The target is an AAA+ ATPase domain-containing protein.

Target sequence: MDERRIRELLTLSFIDRKENILFLGPPGIGKTHLAISIRMEAIAKGYKTYFITAHDLVNQLRRADQEGKLEKKLRVFVKPTVLIIDEMGYLKLDPNSAHYLFQVIARRYEHSPIILTSNKSFGEWGEIVGDSVLATAMLDRLLHHSIIFNLKGESYRLREKRLQQEKQKDQ

Starting binder: MIEELFLKIAKSEGFSEEQRKKLLKGYRVIKKMVEAGEFDFEFDTESEDFASVAFLAGRLMIRDGLTPEEVKERFKQYAELFLGR

The predicted pose of the binder on its target:
Amino acid sequence: MDERRIRELLTLSFIDRKENILFLGPPGIGKTHLAISIRMEAIAKGYKTYFITAHDLVNQLRRADQEGKLEKKLRVFVKPTVLIIDEMGYLKLDPNSAHYLFQVIARRYEHSPIILTSNKSFGEWGEIVGDSVLATAMLDRLLHHSIIFNLKGESYRLREKRLQQEKQKDQ
Amino acid sequence: MIEELFLKIAKSEGFSEEQRKKLLKGYRVIKKMVEAGEFDFEFDTESEDFASVAFLAGRLMIRDGLTPEEVKERFKQYAELFLGR
């Protein structure tokens, strides 16, 4: 059980340490809810945050590039203190556009943390990205300064519901 | 084959020819250890994933100054994540 390690994330010490947070595990285990919980704590402490799916991030950057506005759009994803990239691997990325995701990861590397959720093991990223060399470069930067949670068992979404129900009973 | 992919990754990441030779030596040590059963998992050393994991762990020897034992431990951790364990 990683409950203590997850509670430590709510101290937001990973922000000062410039550590990425990776939540891995099967669909429906509550990875997105955990990422949102950390985001809400960061917002409450006054940090700028941004939340987007991996697929939407790549698509927005591709469209911006076609309009000659790539650098402006990259700032949207690079400037926030915390960037949440959700659902990495739920949809296969267009191989010709996967480099946009890498550009965001590379610019944030060692400067500002990324919280990422994925239902895929790292061995599957070559297929998702369409390029094993590019996938390895992404993982190299994401993993170098990271805290990884490989979640299994009971869904954290169901756990949060039980805790809320217990709080209501105690009132 | 898989060594070629490993060297391609290292070259794309900007390592010099001399650095790539050092990385390749580490790669071959890790491959030998996996094939000798020195880890508590099975890893196909002829897979693209092996080249990726060997690079991810091995490059830390150069960039972070990790000892061979620290590289071995990092390889174990990354391999488990790649294998979905």
């Amino acid at each position: 059980m990683d409950e203590r390690r997850i509670r430590e994330l709510l101290t937001l010490s990973f922000i000062d340490r410039k550590e990425n947070i990776l939540f891995l595990g099967p669909p429906g285990i509550g990875k997105t809810h955990l990422a949102i919980s950390i985001r809400m704590e960061a917002i409450a402490k006054g940090y700028k945050t941004y939340f987007i799916t991996a697929h939407d991030l790549v698509n927005q950057l591709r469209r911006a590039d076609q309009e000659g506005k790539l650098e402006k759009k990259l700032r949207v994803f690079v400037k926030p203190t915390v960037l949440i990239i959700d659902e990495m691997g739920y949809l296969k990325l267009d191989p010709n556009s996967a480099h946009y995701l890498f550009q965001v990861i590379a610019r944030r590397y060692e400067h500002s943390p990324i919280i990422l959720t994925s239902n895929k093991s790292f061995g599957e990223w070559g297929e998702i990205v369409g390029d094993s060399v590019l996938a390895t470069a992404m993982l190299d930067r994401l993993l170098h300064h990271s805290i990884i949670f490989n979640l299994k068992g009971e869904s954290y979404r169901l756990r949060e519901k039980r805790l809320q129900q217990e709080k209501q009973k105690d009132q | 084959m898989i060594e070629e992919l490993f060297l391609k990754i290292a070259k794309s990441e900007g390592f010099s020819e001399e650095q790539r030779k050092k990385l390749l030596k580490g790669y071959r040590v890790i491959k030998k250890m996996v094939e000798a059963g020195e880890f508590d998992f099975e890893f196909d050393t002829e897979s693209e994933d092996f080249a990726s994991v060997a690079f991810l762990a091995g490059r830390l020897m150069i960039r972070d100054g990790l000892t061979p034992e620290e590289v071995k431990e990092r390889f174990k951790q990354y391999a488990e994540l790649f294998l979905g364990r």

All structures and binding effects here are model predictions, and experiments might show something different.

## Mutant 1: L81V

The edit L81V, in binder helix 4, weakened the modelled interaction. Leucine had rested against target F122 and I148, whereas the valine mutant could not be placed with confidence. The shorter side chain may fall short of this hydrophobic pair, though that is uncertain without a reliable structure.

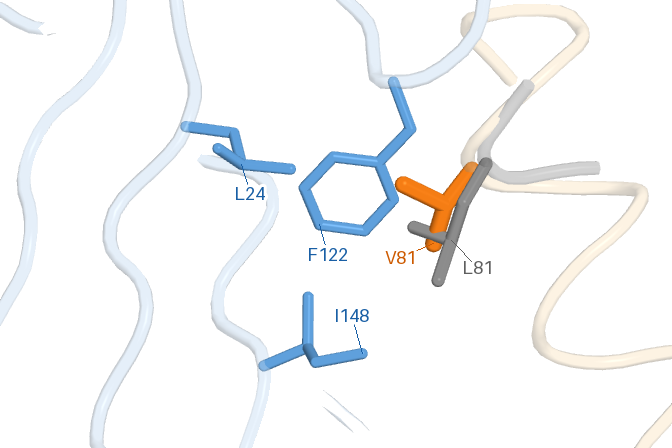
L81V near target L24, F122 and I148, with the old side chain in gray, the new one in orange and target residues in blue. These views use one predicted model apiece and draw its polar contacts as dashes; the discussion ignores those that don't recur across predictions.

## Mutant 2: I62L

With I62L, in helix 3, the modelled interaction got stronger. Neither side chain made a lasting target contact, but neighbouring binder R63 gained a hydrogen bond to target H144, suggesting an indirect benefit. This mutant became the working design.

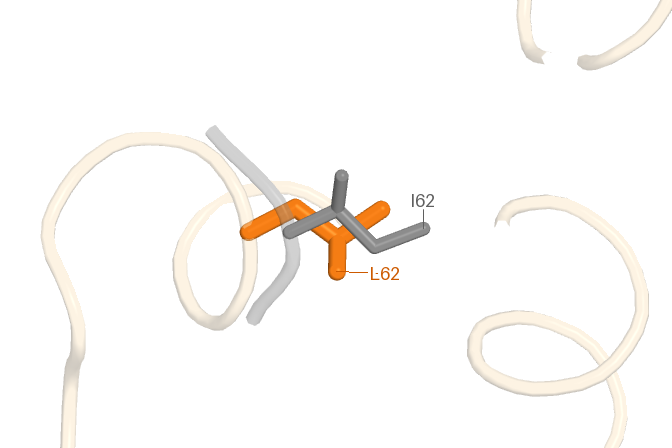
I62L, with no target residue near enough to be drawn.

## Mutant 3: L81I

L81I made the modelled interaction much weaker than that of the working design. Leucine's packing against target F122 and I148 gave way to an unreliable binding arrangement. Isoleucine matches leucine in size but, like valine, branches next to the backbone, so shape may matter more than bulk here.

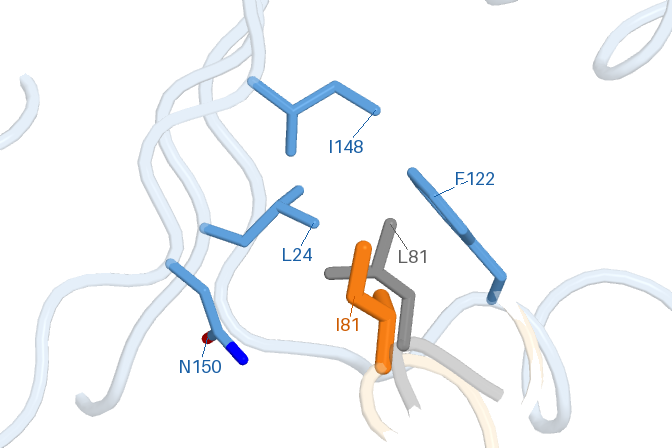
L81I beside target L24, F122, I148 and N150.

## Mutant 4: T45V/S52T

T45V/S52T, in a loop and helix 3 respectively, gave a weaker modelled interaction. Binder position 45 had no stable target contact either way, and T52 preserved serine's hydrogen bond and packing with target T136. Elsewhere, binder L56 lost contact with T136, and binder R85 lost a backbone hydrogen bond to target N150. The effects of the two edits could not be separated.

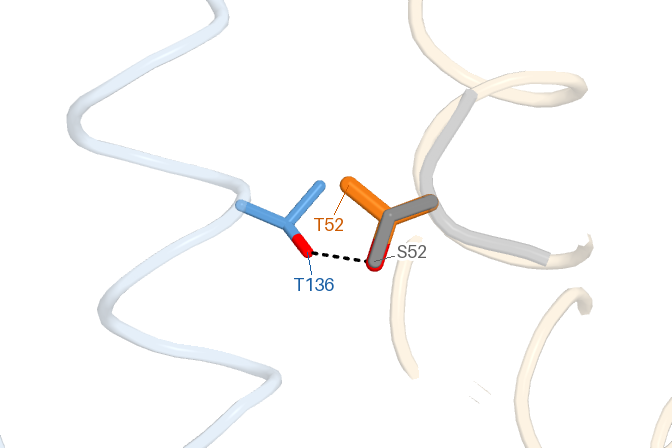
S52T next to target T136.

## Mutant 5: D49N/S52T

The modelled interaction became much stronger with D49N/S52T, both in helix 3. Binder N49 lay against target G123, as aspartate had, and added a hydrogen bond to its backbone. T52 again held target T136, while binder L56 again lost it.

An amide can donate a hydrogen bond, which a charged carboxylate cannot, so asparagine plausibly suits this stretch of backbone. Neither edit was tested alone, however, and both entered the working design.

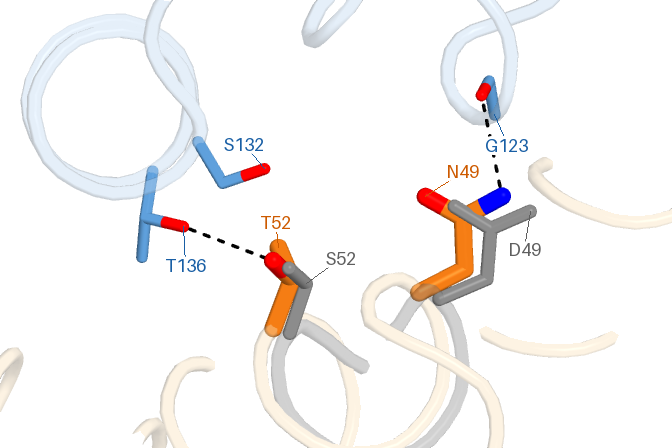
D49N/S52T with target G123, S132 and T136.

## Mutant 6: L5R

L5R, in helix 1, left the modelled interaction weaker. Leucine had grazed target V133; arginine brushed target S132 instead, and binder I9 lost its packing on V133. The long, charged side chain may have unsettled this small hydrophobic patch.

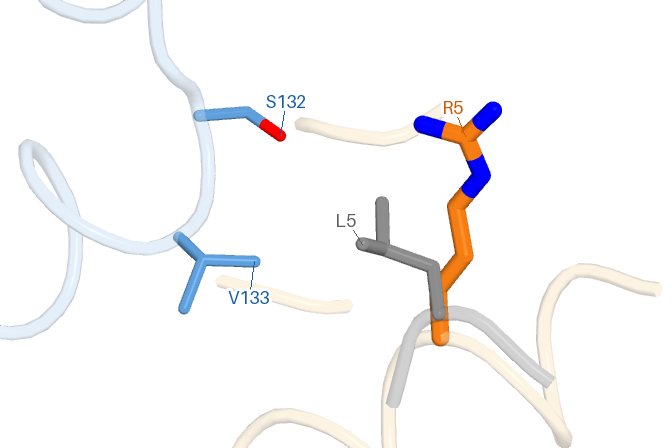
L5R near target S132 and V133.

## Mutant 7: D64Q/F82I

Together, D64Q/F82I weakened the modelled interaction greatly. In helix 3, aspartate's hydrogen bond and packing with target H144 dwindled to a glancing contact. In helix 4, isoleucine kept target F122 and G123 and added a hydrogen bond between its backbone and that of G123, but lost target L139, as did binder L56. Either site could account for the decline.

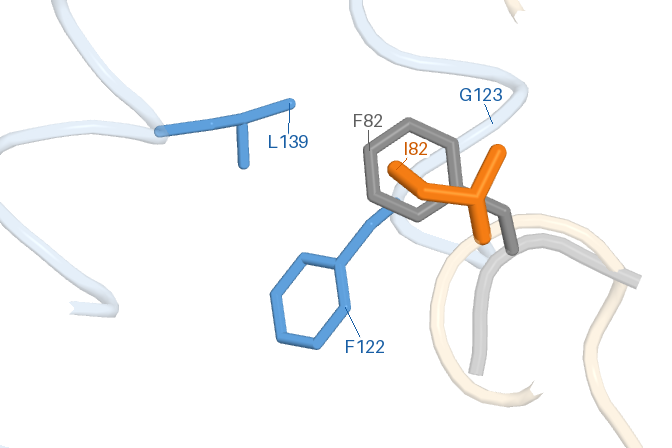
F82I among target F122, G123 and L139.

## Mutant 8: T67N

The loop edit T67N strengthened the modelled interaction and joined the working design. Neither residue engaged the target consistently. Binder R59 no longer sat close to target R141, which may have eased repulsion between positive charges, but the contacts do not show how the loop brought this about.

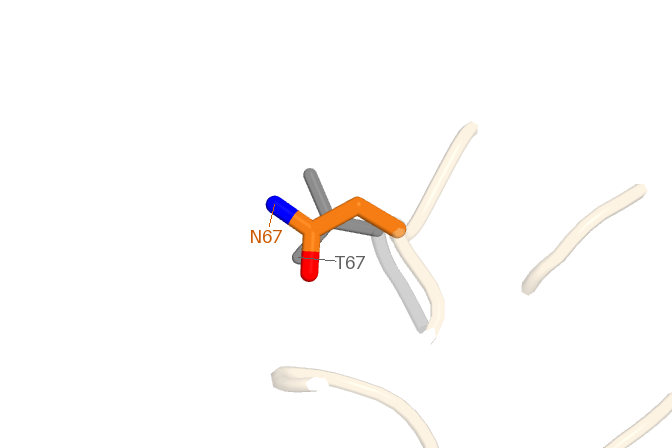
T67N, with no target residue within drawing distance.

## Mutant 9: E13R/R59N

A far weaker modelled interaction followed E13R/R59N. In helix 1, glutamate had formed a salt bridge with target R141 while lying near the like-charged target D140; arginine reversed those relationships. In helix 3, binder R59's salt bridge and packing with D140 were reduced to a hydrogen bond from asparagine. New packing of binder F55 on D140 apparently could not offset the altered charge pairing.

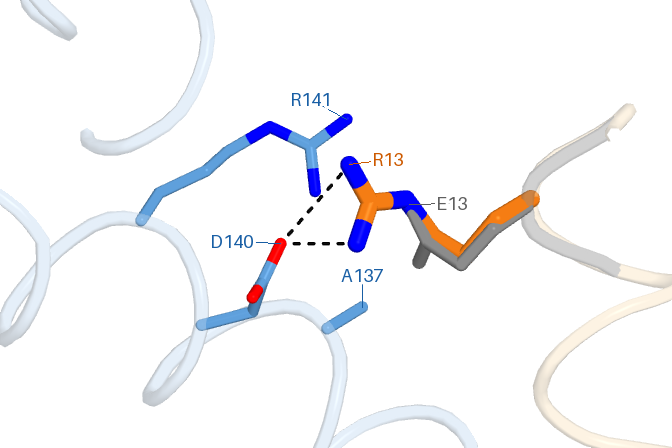
E13R facing target A137, D140 and R141.

## Mutant 10: D64S

After D64S, the modelled interaction was weaker. Serine kept neither the hydrogen bond nor the packing with target H144. Binder R63 also lost its salt bridge to target D140, and binder L56 its contact with target L139, so aspartate may help seat helix 3 as a whole.

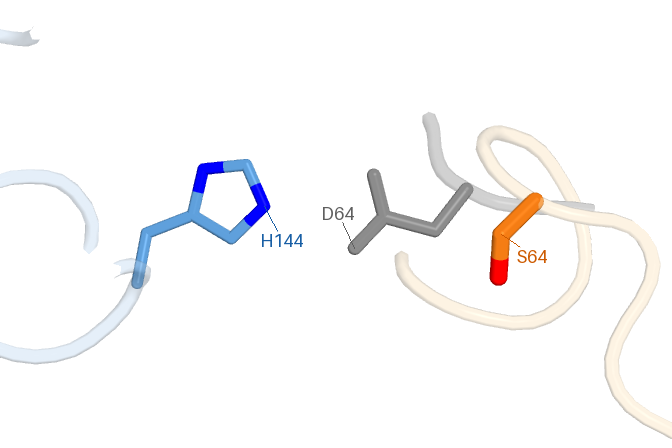
D64S beside target H144.

## Mutant 11: F82W

F82W produced a weaker modelled interaction. Tryptophan retained phenylalanine's contacts with target F122, G123 and L139 and also reached target L143. The contacts alone do not explain the loss; perhaps the larger ring touched more surface while fitting it less comfortably.

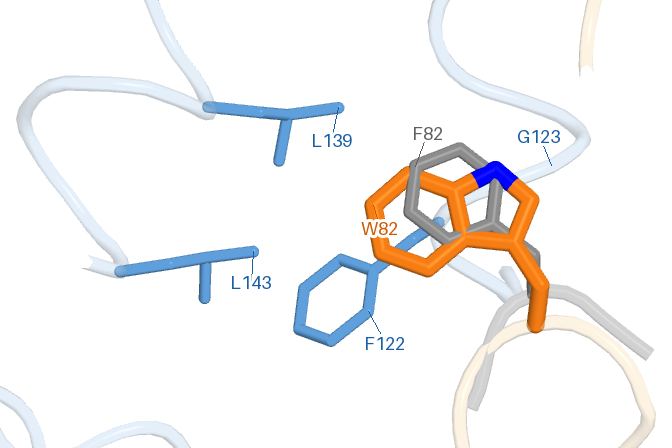
F82W with target F122, G123, L139 and L143.

## Mutant 12: E13R

On its own, E13R made the modelled interaction much weaker. Arginine packed on target A137 and paired with target D140, but replaced the salt bridge to target R141 with a like-charge approach. Binder R59 gained a hydrogen bond to the D140 backbone, while binder I9 lost target V133. Because binder R59 and R63 already paired with D140, another positive charge probably offered less than a partner for R141 did.

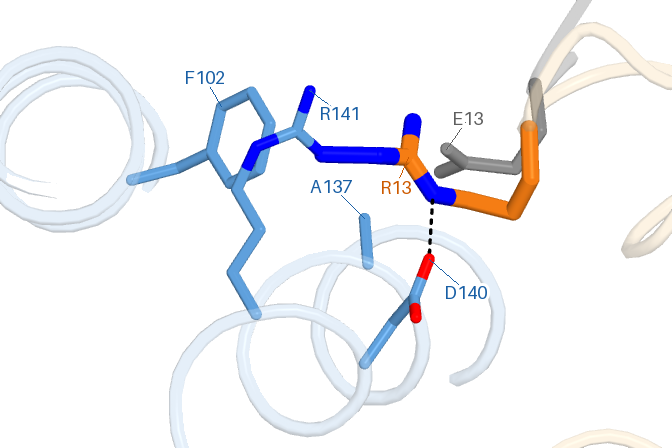
E13R near target F102, A137, D140 and R141.

## Mutant 13: F55A

The modelled interaction weakened sharply with F55A, in helix 3. Phenylalanine had leaned on target T136, whereas alanine made no persistent contact, and binder R59 was again near target R141. The ring probably covers T136 and may also help position its neighbours.

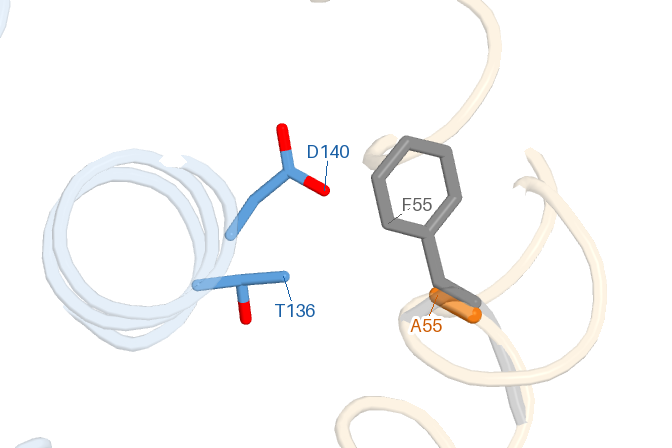
F55A opposite target T136 and D140.

## Mutant 14: R85K

R85K, at the binder's C-terminus, left the modelled interaction essentially unchanged. Arginine had only skimmed target N150 and K152, and lysine made a backbone hydrogen bond to N150. A bond at a potentially mobile chain end may be worth little. The working design kept arginine.

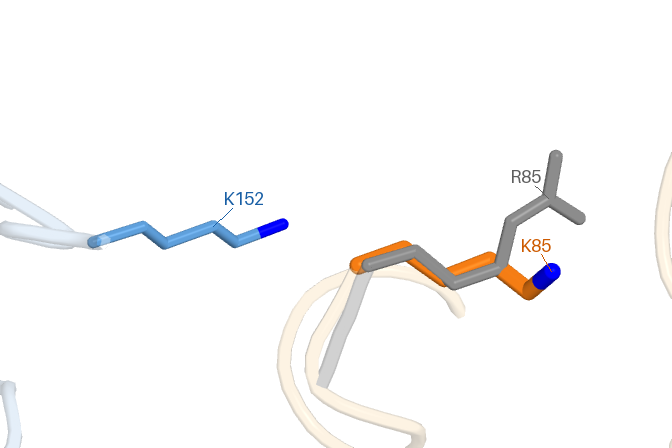
R85K next to target K152.

## Mutant 15: S12Q/F82I

With S12Q/F82I, the modelled interaction got far weaker. In helix 1, glutamine turned a faint contact with target V133 into packing. Isoleucine again kept target F122 and G123 but missed L139. Binder R63 lost its salt bridge to target D140, and binder D64 its packing on target H144. Both mutants containing F82I fared poorly, which casts suspicion on that edit without isolating it.

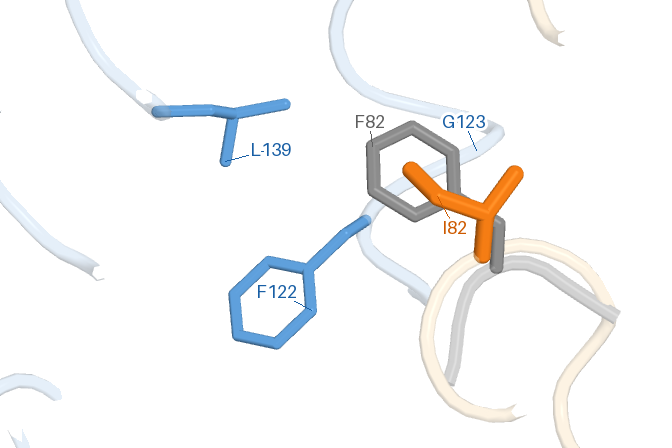
F82I alongside target F122, G123 and L139.

## Mutant 16: L5I

L5I weakened the modelled interaction. Leucine's light touch on target V133 disappeared, a small change that hardly explains the result. Since arginine also did worse here, leucine's particular shape may help position helix 1.

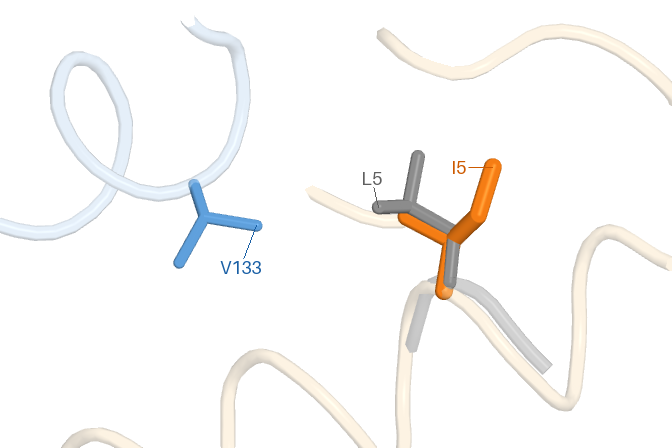
L5I near target V133.

## Mutant 17: L81I

Tried on the updated working design, L81I again gave a much weaker modelled interaction. This time isoleucine packed against target F122 and I148, just as leucine did. The shared partners leave the loss unexplained, although a poor fit for branching near the backbone would agree with every mutant at this position.

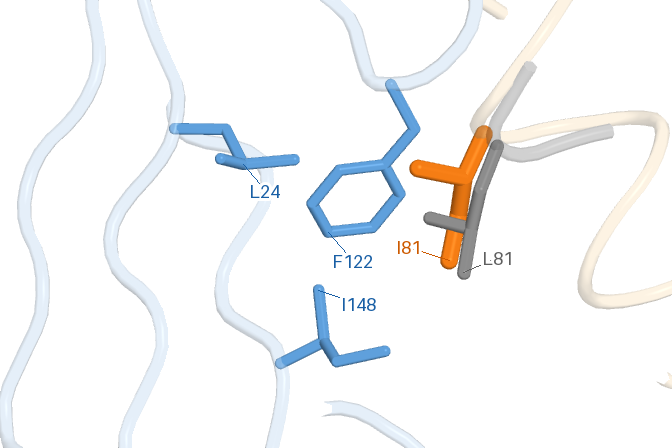
L81I with target L24, F122 and I148.

## Mutant 18: E48D

The modelled interaction stayed about the same with E48D, in helix 3. Aspartate preserved the hydrogen bond to target S132 and added packing against it, suggesting that either acidic side chain can reach this serine. The edit was not carried forward.

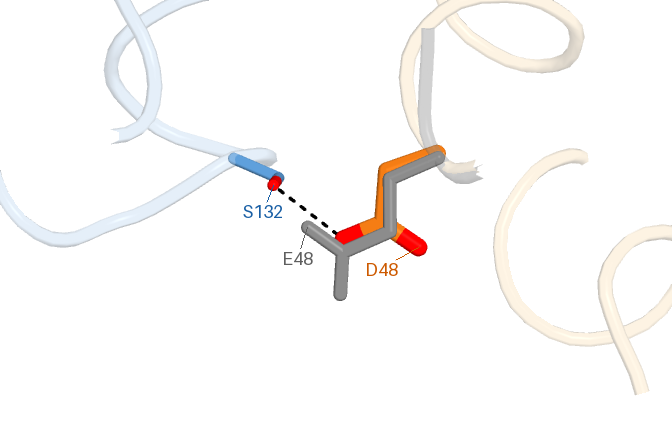
E48D beside target S132.

## The final design

The best design carried D49N/S52T/I62L/T67N. Its modelled interaction was much stronger than that of the starting binder, and its interface was predicted with confidence.

Final binder: MIEELFLKIAKSEGFSEEQRKKLLKGYRVIKKMVEAGEFDFEFDTESENFATVAFLAGRLMLRDGLNPEEVKERFKQYAELFLGR

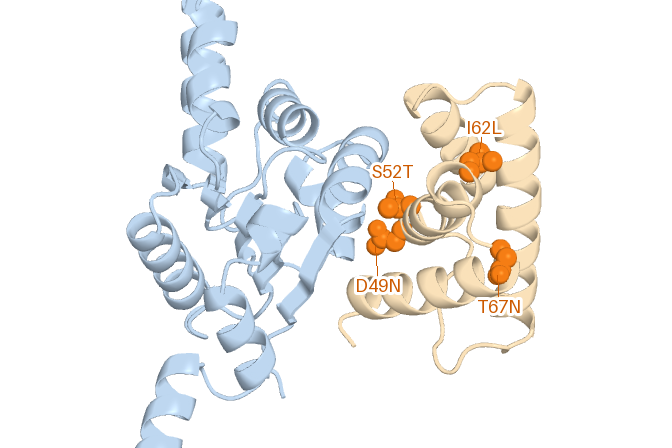
The final complex, with the target in pale blue, the binder in pale orange and the side chains of D49N/S52T/I62L/T67N as orange spheres.

## What this target wants from a binder

The predictions favor closely fitted hydrophobic side chains: binder L81 against target F122 and I148, binder F82 across target F122, G123 and L139, and binder F55 over target T136. Binder K8, I9, L56 and Y78 supplied further packing but were never varied.

Around these, they favor matched polar groups. Binder E13 paired with target R141, binder R59 and R63 with target D140, and binder D64 with target H144. Binder N49 and T52 were favored as a pair, bonding to target G123 and T136, while either acid at binder position 48 served target S132. Binder L62 and N67 helped without steady contacts of their own.

The predictions argue against valine or isoleucine at binder position 81, arginine at 13, alanine at 55, serine at 64, and arginine or isoleucine at 5. At 82 they favor phenylalanine over tryptophan and, less certainly, over isoleucine.